# Mutating a nanobody against a Lentisphaera CBM-cenC protein

The site on this CBM-cenC domain-containing protein from Lentisphaera mixes two kinds of chemistry. Aromatic and aliphatic residues lie among lysines and aspartates, so a binder must cover nonpolar surface without stranding charges. Structures and outcomes here are computed, and no affinity has been measured.

Target sequence, possibly a single domain: MRLLTLFMAVLFMANSSFAKELFKDPSFKKFKDYWWVKPHNEYESYKPVIKKGVFSVTTKHTSESHYYGLVGPVDLREGKKYLLTFEMNCDGQGMVNICARTTKKESGKKGRNKNKAKTKNKLVTLGLAHKEKDLQSGWKKYTCEFTATENPNSDQVPSIKILIGEFQGTVEIRNMSLKENSGGDAGGKKGKVTVTDI

Starting nanobody: QVQLVETGGGLVQPGGSLKLSCAASGSDDGEYVRGWYRQAPGKQRELVATMIGKYVRNSEDSVKGRFTISRDNAKNTVYLQMNSLKPEDTAVYYCNAHDLDDPAESYWGQGTQVTVSS

The two are predicted to dock like this:
């Protein structure tokens, strides 16, 4: 057991060191090209700032929109295991949602109104859904292991999302990384998230 | 309300090149996923390439390396550079804009015909 555990830990670290970075802009050097803060129109007054590779936003009021946050498009393939890491500093109160999502178009109704068939969208979790409620100030490292589930609509772009709409205060995020994690343990349907002090 | 206008289609010989343009008018261009789709006669419309900002996603291996999506933010215009064209690339090409989080809010151009034949 101890020898096997050490062997697995060494293999995991070696694989992580050689795995290709899947984010196109992990250090926020070209933020407007590869990252979004959504929903844009509802929260423009918050005015997120990127400075020296750190994404920062401060809210003065509790937002009721749990969809507000940092969005990073990335191609997640069904059945592949991933390791997401980032550092975050939360000074305030509330909850942060760390997830991988896409949108599924629901088929129109079978007996559709011939002129009114509308596609409805449904949010689909892609194997990572973590609500962090034990937020303390200071930089922490978030290590998220997950297996991507089926993307039911190939026209939609999967995304990593760090949603902060239910947090009041200042959130800072840096050092995003996403890599394949073929040797890792992905946890259950919501992934496994470990938070460590830096 | 976004309006999209495609230009640049036409008749070309196999092995040739075309560059399609999709100009957008109306509000916000940075919040939308912009894409090119094509529909050959008797077939379903299929995704060719999408981008948001500079993130690019190609959905077809058969166009990979031959077709390149790009954008000019100052002109609010998205392009599709098509090289090494084959007869099977013959289709009506449509551009699309939709919200990253709400793809039901989506806008289509009228389409531009691309015909590849000798």
């Amino acid at each position: 057991m101890r020898l096997l555990t050490l062997f697995m830990a060494v293999l995991f670290m070696a694989n992580s060191s050689f795995a290709k970075e899947l984010f196109k802009d992990p250090s926020f050097k070209k933020f407007k090209d590869y990252w979004w803060v959504k929903p844009h129109n509802e929260y423009e007054s918050y005015k997120p700032v990127i400075k020296k590779g750190v994404f920062s936003v401060t809210t003065k009021h509790t937002s009721e929109s749990h969809y507000y946050g940092l969005v990073g498009p990335v191609d997640l393939r069904e059945g592949k295991k991933y390791l997401l890491t980032f550092e975050m500093n939360c000074d305030g109160q509330g909850m942060v949602n760390i997830c991988a999502r896409t949108t599924k178009k629901e088929s129109g109704k079978k007996g559709r109104n011939k002129n009114k068939a509308k596609t409805k969208n449904k949010l689909v979790t892609l194997g990572l859904a973590h609500k962090e409620k034990d937020l303390q100030s200071g930089w922490k490292k978030y290590t998220c292991e997950f297996t991507a589930t089926e993307n039911p609509n190939s026209d939609q772009v999967p995304s990593i999302k760090i949603l902060i709409g239910e947090f009041q205060g200042t959130v800072e995020i840096r050092n995003m990384s996403l890599k394949e994690n073929s040797g890792g343990d992905a946890g259950g349907k919501k992934g496994k998230v470990t938070v460590t002090d830096i | 309300q976004v309006q999209l206008v495609e230009t640049g289609g036409g008749l070309v010989q196999p092995g040739g090149s075309l560059k399609l343009s999709c100009a957008a008018s109306g509000s916000d261009d940075g919040e939308y996923v912009r894409g090119w789709y094509r529909q050959a006669p008797g077939k379903q419309r299929e995704l060719v390439a999408t981008m948001i900002g500079k993130y690019v996603r190609n959905s077809e291996d058969s166009v990979k390396g031959r077709f390149t999506i790009s954008r000019d933010n100052a002109k609010n215009t998205v392009y599709l550079q098509m090289n090494s064209l084959k007869p099977e690339d013959t289709a009506v090409y449509y551009c699309n804009a939709h919200d990253l989080d709400d793809p039901a809010e989506s806008y289509w151009g009228q389409g531009t015909q691309v015909t590849v034949s000798s």

Numbering is sequential along each chain, not by an antibody scheme. Initially, the binder's CDR2 lies against target Asp33, Tyr34, Trp36 and the stretch from Pro73 to Asp75, while acidic residues in CDR1 and CDR3 pair with target Lys38 and Lys161. Each design is made from the baseline, the best design so far, and compared with it.

## 1. p.Gly53Asn

The CDR2 mutation p.Gly53Asn is predicted to weaken binding. Binder Gly53 only grazes target Lys32, Asp33 and Trp36. With a polar amide added there, the complex cannot be modelled reliably, so the cause is unclear. Glycine stays.

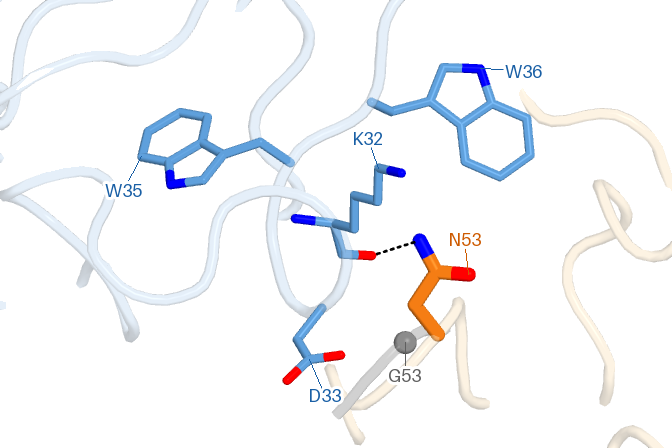
p.Gly53Asn near target Lys32, Asp33 and Trp36, with the old side chain gray, the new one orange and target residues blue. Only one of the repeated predictions is pictured each time, with dashes for its possible hydrogen bonds; some don't hold up in repeat predictions, and the text doesn't count them.

## 2. p.Ile52Glu

For p.Ile52Glu, also in CDR2, the predicted effect is negative. Binder Ile52 rests against target Trp36 and Pro73, whereas the glutamate variant has no dependable placement. Burying a carboxylate against these largely nonpolar rings probably costs hydration with little in return. The baseline is unchanged.

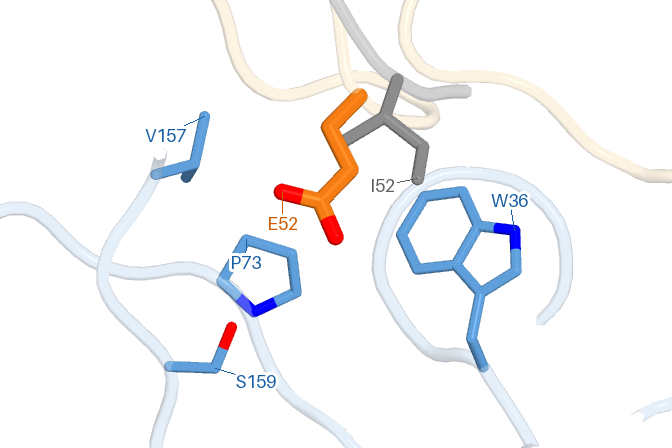
p.Ile52Glu laid onto the earlier pose, with target Trp36 and Pro73.

## 3. p.Gly53Val

The design carrying p.Gly53Val comes out behind in the prediction. Valine puts a small, branched hydrophobe where glycine skims target Asp33 and Trp36. The resulting binding mode is too uncertain to reveal why it fails, and the mutation is dropped.

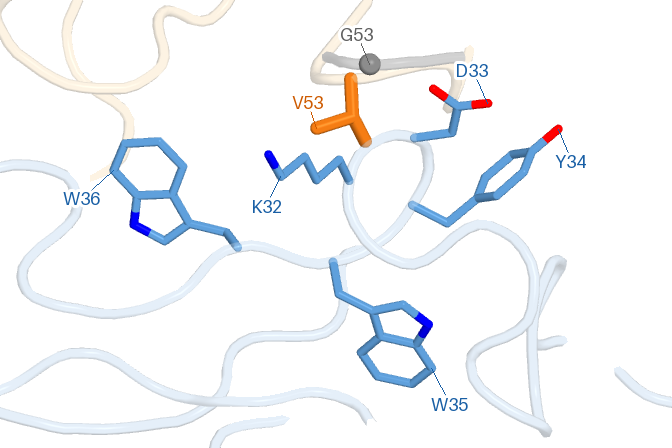
p.Gly53Val beside target Lys32, Asp33, Tyr34 and Trp36.

## 4. p.Gly53Tyr

p.Gly53Tyr is predicted to be deleterious. A phenol ring could in principle lie against target Trp36, which glycine hardly reaches, but no trustworthy arrangement emerges on this baseline. Glycine is again retained.

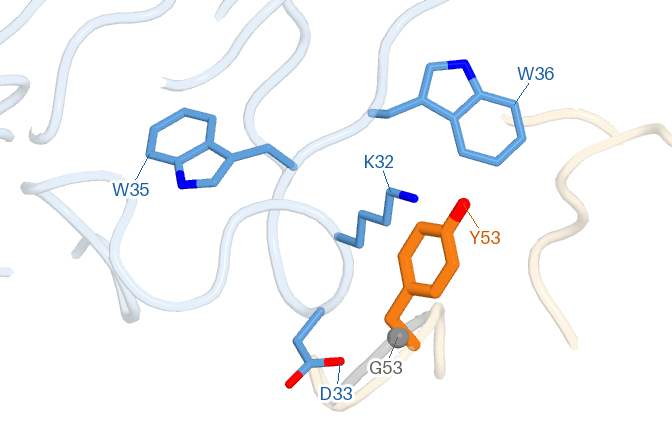
p.Gly53Tyr with target Lys32, Asp33, Trp35 and Trp36.

## 5. p.Asp101Tyr

In CDR3, p.Asp101Tyr is predicted to weaken binding. Binder Asp101 forms a salt bridge with target Lys161, and the tyrosine variant cannot be positioned with confidence. Exchanging a compact anion for a bulky neutral ring plausibly suits this basic patch poorly. Aspartate stays.

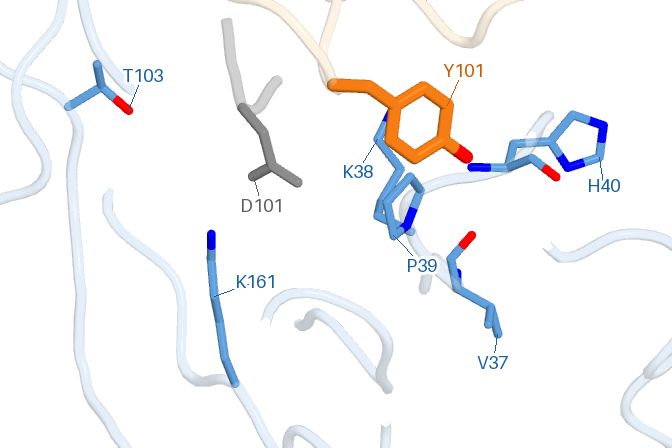
p.Asp101Tyr laid onto the earlier pose, near target Lys38, His40 and Lys161.

## 6. p.Ala104Asp

The CDR3 mutation p.Ala104Asp is predicted to be beneficial. Binder Ala104 has no persistent target contact, while aspartate brushes target Asn121, and binder Asp101 now leans on target Lys38. Extra negative charge may suit the lysine-rich surroundings, although such light contacts do not fully explain the gain. This design becomes the baseline.

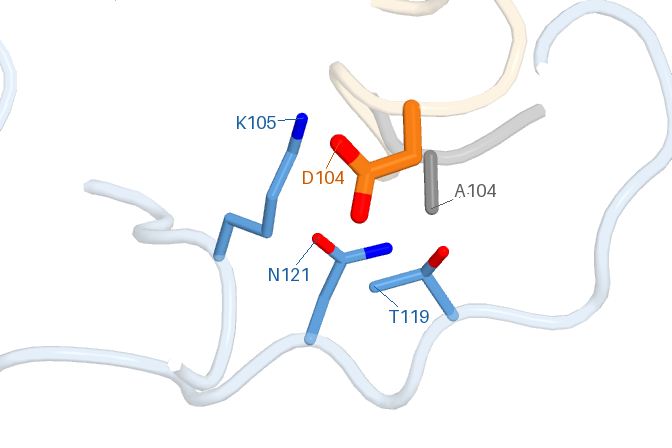
p.Ala104Asp near target Lys105, Thr119 and Asn121.

## 7. p.Asn58Ile

p.Asn58Ile comes out far behind in the prediction. Binder Asn58, in CDR2, makes no lasting contact with the target, yet isoleucine leaves the complex without a reliable geometry. Contacts do not explain this, though an effect on the loop's own shape is possible. Asparagine is kept.

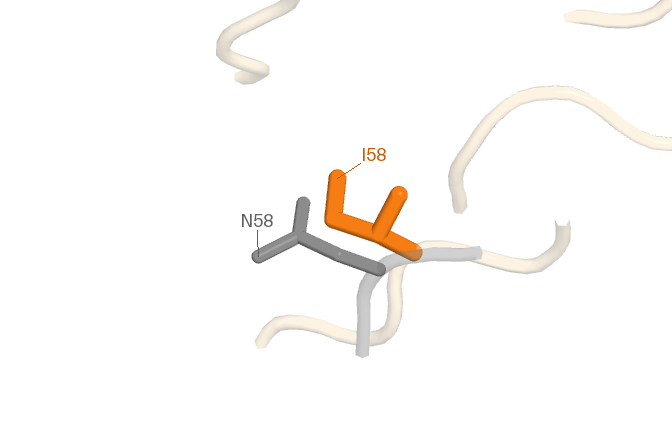
p.Asn58Ile, with no target residue close enough to be drawn.

## 8. p.Asp99Glu

For p.Asp99Glu in CDR3, the predicted effect is strongly negative. Binder Asp99 makes a salt bridge with target Lys38. Glutamate keeps the charge and adds just one methylene, but the binder's placement becomes uncertain. Charge alone cannot account for that, and the baseline stands.

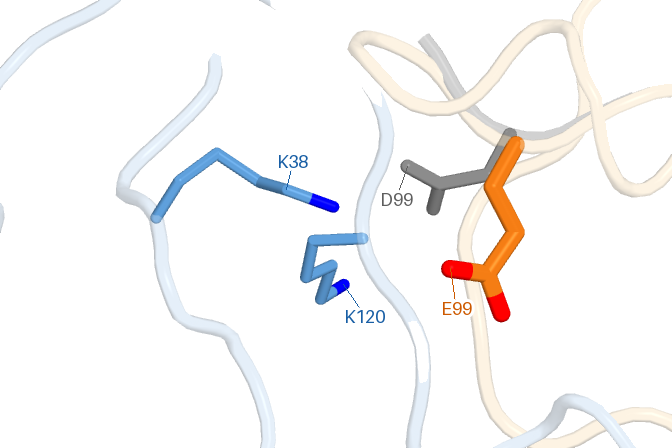
p.Asp99Glu with target Lys38 and Lys120.

## 9. p.Asp99Lys

The charge reversal p.Asp99Lys is predicted to be neutral. The salt bridge to target Lys38 disappears, and the new lysine only skims target Gln156. Binder Ile52 loses its packing against target Pro73, and binder Asp101 its packing against Lys38, but the backbone of binder Leu100 gains a hydrogen bond to that lysine. These shifts may offset one another, suggesting that the salt bridge is replaceable. The mutation is not carried forward.

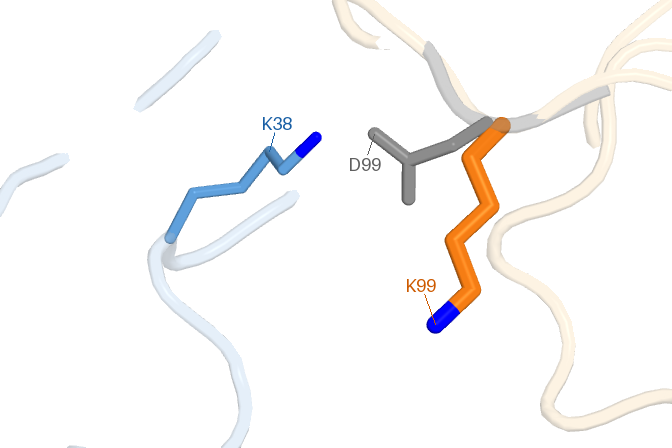
p.Asp99Lys beside target Lys38.

## 10. p.Tyr55Trp

In CDR2, p.Tyr55Trp is predicted to strengthen binding. Both rings sit against target Tyr34, Pro73, Val74 and Val157, but the hydrogen bond moves from the target backbone at Asp75 to that at Pro73. The larger indole probably covers this hydrophobic patch better while still donating a hydrogen bond.

Binder Leu100 also gains packing against target Trp36 and Pro73, and binder Trp108 against target Asp155. In CDR1, Gly30 loses its hydrogen bond to target Trp36, and Glu31 lets go of target His40. Trp55 joins the baseline.

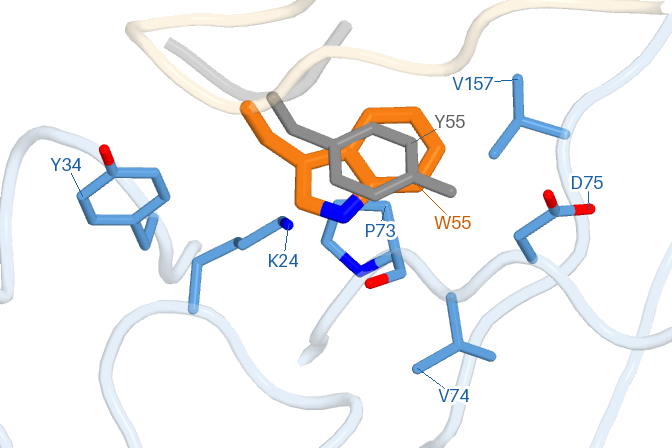
p.Tyr55Trp among target Tyr34, Pro73, Val74, Asp75 and Val157.

## 11. p.Trp55Phe + p.Arg57Leu

Together, p.Trp55Phe + p.Arg57Leu are predicted to weaken binding sharply. Binder Phe55 keeps the same nonpolar neighbors but cannot hydrogen bond to target Pro73. Binder Leu57 lies against target Asp75 and Val157, removing a like-charge approach to target Arg77 but sacrificing the salt bridge to Asp75.

Binder Pro103 gains contact with target Gln156 as binder His98 loses it, and framework Tyr37 and Arg45 lose polar links to target Asp155. Packing alone seems insufficient here, although the two mutations cannot be judged separately. Neither is kept.

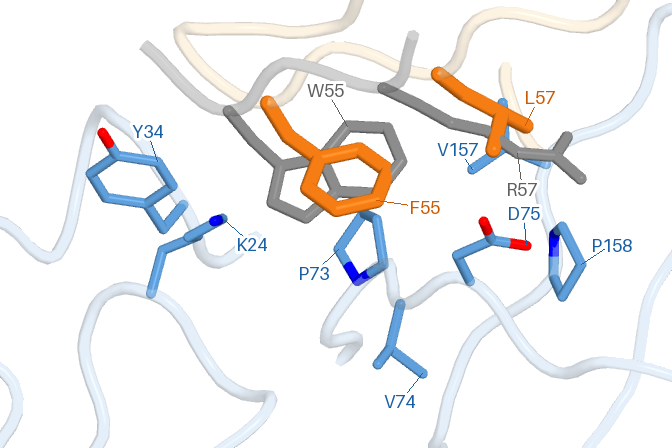
p.Trp55Phe + p.Arg57Leu with target Tyr34, Pro73, Asp75 and Val157.

## 12. p.Lys54His + p.Ser106Gln

The pair p.Lys54His + p.Ser106Gln is predicted to be strongly deleterious. Binder Lys54 lies along target Asp33 and Tyr34, holding Asp33 through both a backbone hydrogen bond and a salt bridge. Binder Ser106 merely grazes target Gln156. The variant yields no credible complex. Shorter, mostly neutral histidine may be a poor substitute in CDR2, but the CDR3 glutamine could also be responsible. Both are discarded.

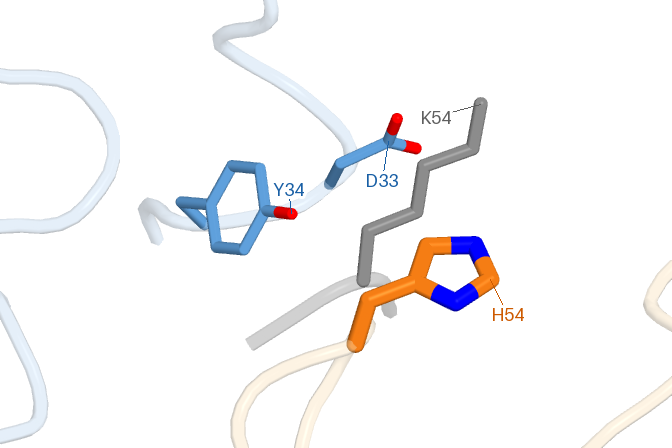
p.Lys54His beside target Asp33 and Tyr34.

## 13. p.Gly53Tyr

Repeated on the baseline containing Asp104 and Trp55, p.Gly53Tyr comes out far behind in the prediction. Glycine still makes only glancing contact with target Asp33 and Trp36, and tyrosine again leaves the binding mode unresolved, with no contacts to explain why. Glycine remains.

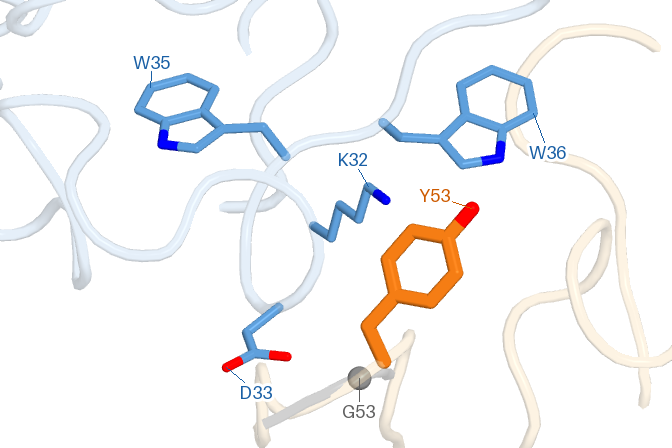
p.Gly53Tyr near target Lys32, Asp33, Trp35 and Trp36.

## 14. p.Leu100Ala + p.Asp101Ser

For p.Leu100Ala + p.Asp101Ser, the predicted effect is large and negative. Binder Leu100 nestles against target Trp36, Val71 and Pro73, while binder Asp101 touches target Lys38 and pairs with Lys161. The variant has no dependable orientation. It gives up hydrophobic bulk and a charge at once, and either loss could matter. The baseline holds.

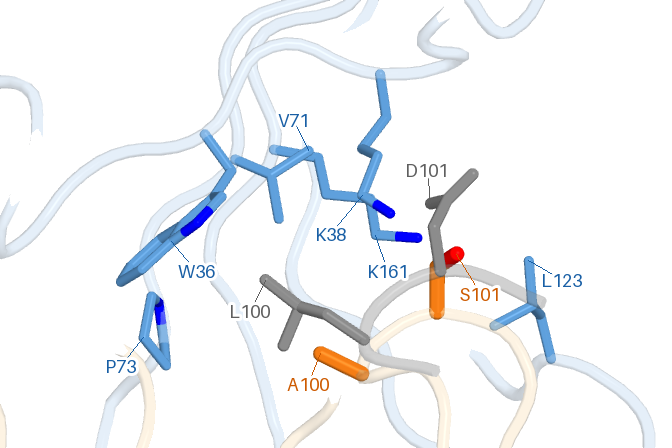
p.Leu100Ala + p.Asp101Ser laid onto the earlier pose, with target Trp36, Lys38, Val71, Pro73 and Lys161.

## 15. p.His98Glu + p.Glu105Tyr

In CDR3, p.His98Glu + p.Glu105Tyr are predicted to strengthen binding. The binder shifts on the target. Where His98 hydrogen bonded to target Gln156, Glu98 bonds to target Thr103 and forms a salt bridge with target Lys105. Binder Glu105 had no stable partner, but Tyr105 lies against target Lys118 and Lys120, and its backbone hydrogen bonds to target Asn121.

Binder Tyr37 gains packing against target Lys105, and binder Arg57 reaches target Pro158 and the Leu76 backbone. The salt bridges from binder Arg45 to target Asp155 and from binder Asp99 to target Lys38 are lost, as is binder Leu100's contact with target Val71.

Lysines offer both a charged tip and a hydrocarbon stem, which may explain why an acid and a ring suit this region. The credit cannot be divided, and both mutations enter the baseline.

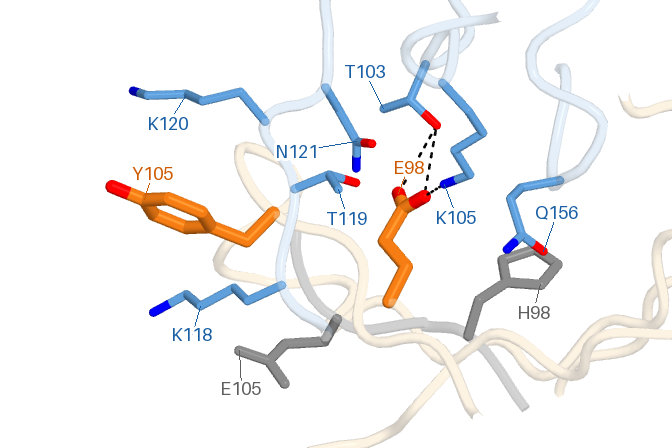
p.His98Glu + p.Glu105Tyr with target Thr103, Lys105, Lys118, Lys120 and Asn121.

## 16. p.Gly53Phe

p.Gly53Phe comes out ahead in the prediction. Where glycine only brushed the surface, the phenyl ring packs against target Asp33, Trp36 and His40. Binder Glu31 and Leu100 also gain contact with His40, and binder Asp101 hydrogen bonds to target Asn41, while binder Lys54 loses its salt bridge to Asp33.

Position 53 can therefore hold a large residue. The earlier substitutions all preceded the shift in pose, so phenylalanine may benefit from the new setting, from lacking tyrosine's hydroxyl, or from both. It is kept.

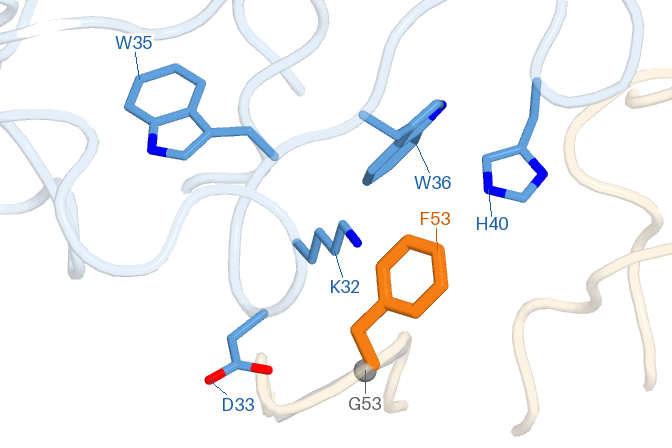
p.Gly53Phe with target Asp33, Trp36 and His40.

## What this target wants

The best design carries p.Gly53Phe + p.Tyr55Trp + p.His98Glu + p.Ala104Asp + p.Glu105Tyr. It comes out far ahead of the start in the prediction, with a confidently modelled interface.

Final nanobody: QVQLVETGGGLVQPGGSLKLSCAASGSDDGEYVRGWYRQAPGKQRELVATMIFKWVRNSEDSVKGRFTISRDNAKNTVYLQMNSLKPEDTAVYYCNAEDLDDPDYSYWGQGTQVTVSS

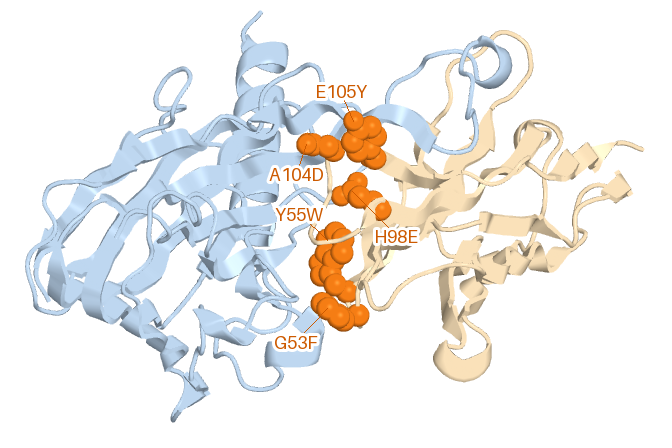
The final complex, with the target pale blue, the binder pale orange and side chains that differ from the start as orange spheres.

The predictions favor nonpolar side chains around target Trp36, supplied by binder Ile52, Phe53 and Leu100. They favor a large hydrogen-bonding aromatic at binder position 55, against target Tyr34, Pro73, Val74 and Val157. On either side, binder Lys54 pairs its backbone with target Asp33, and binder Arg57 supplies a cation for target Asp75.

In CDR3, the favored combination is an acid at 98 for target Lys105 and an aromatic at 105 for target Lys118 and Lys120. Binder Asp101 hydrogen bonds around target His40 and Asn41, while the backbone from binder Pro103 through Ser106, including the favored Asp104, bonds to target Thr119 and Asn121. Framework Trp108 extends this pairing to target Ala117.

The predictions disfavor an acid at binder position 52, tyrosine at 101, trimming 100 and 101 together, and removing the polar groups at 55 and 57 together. Asn, Val and Tyr at 53 fare poorly on the baselines tested. Ile58 and Glu99 also warn against assuming that a non-contacting position or a conservative swap is safe.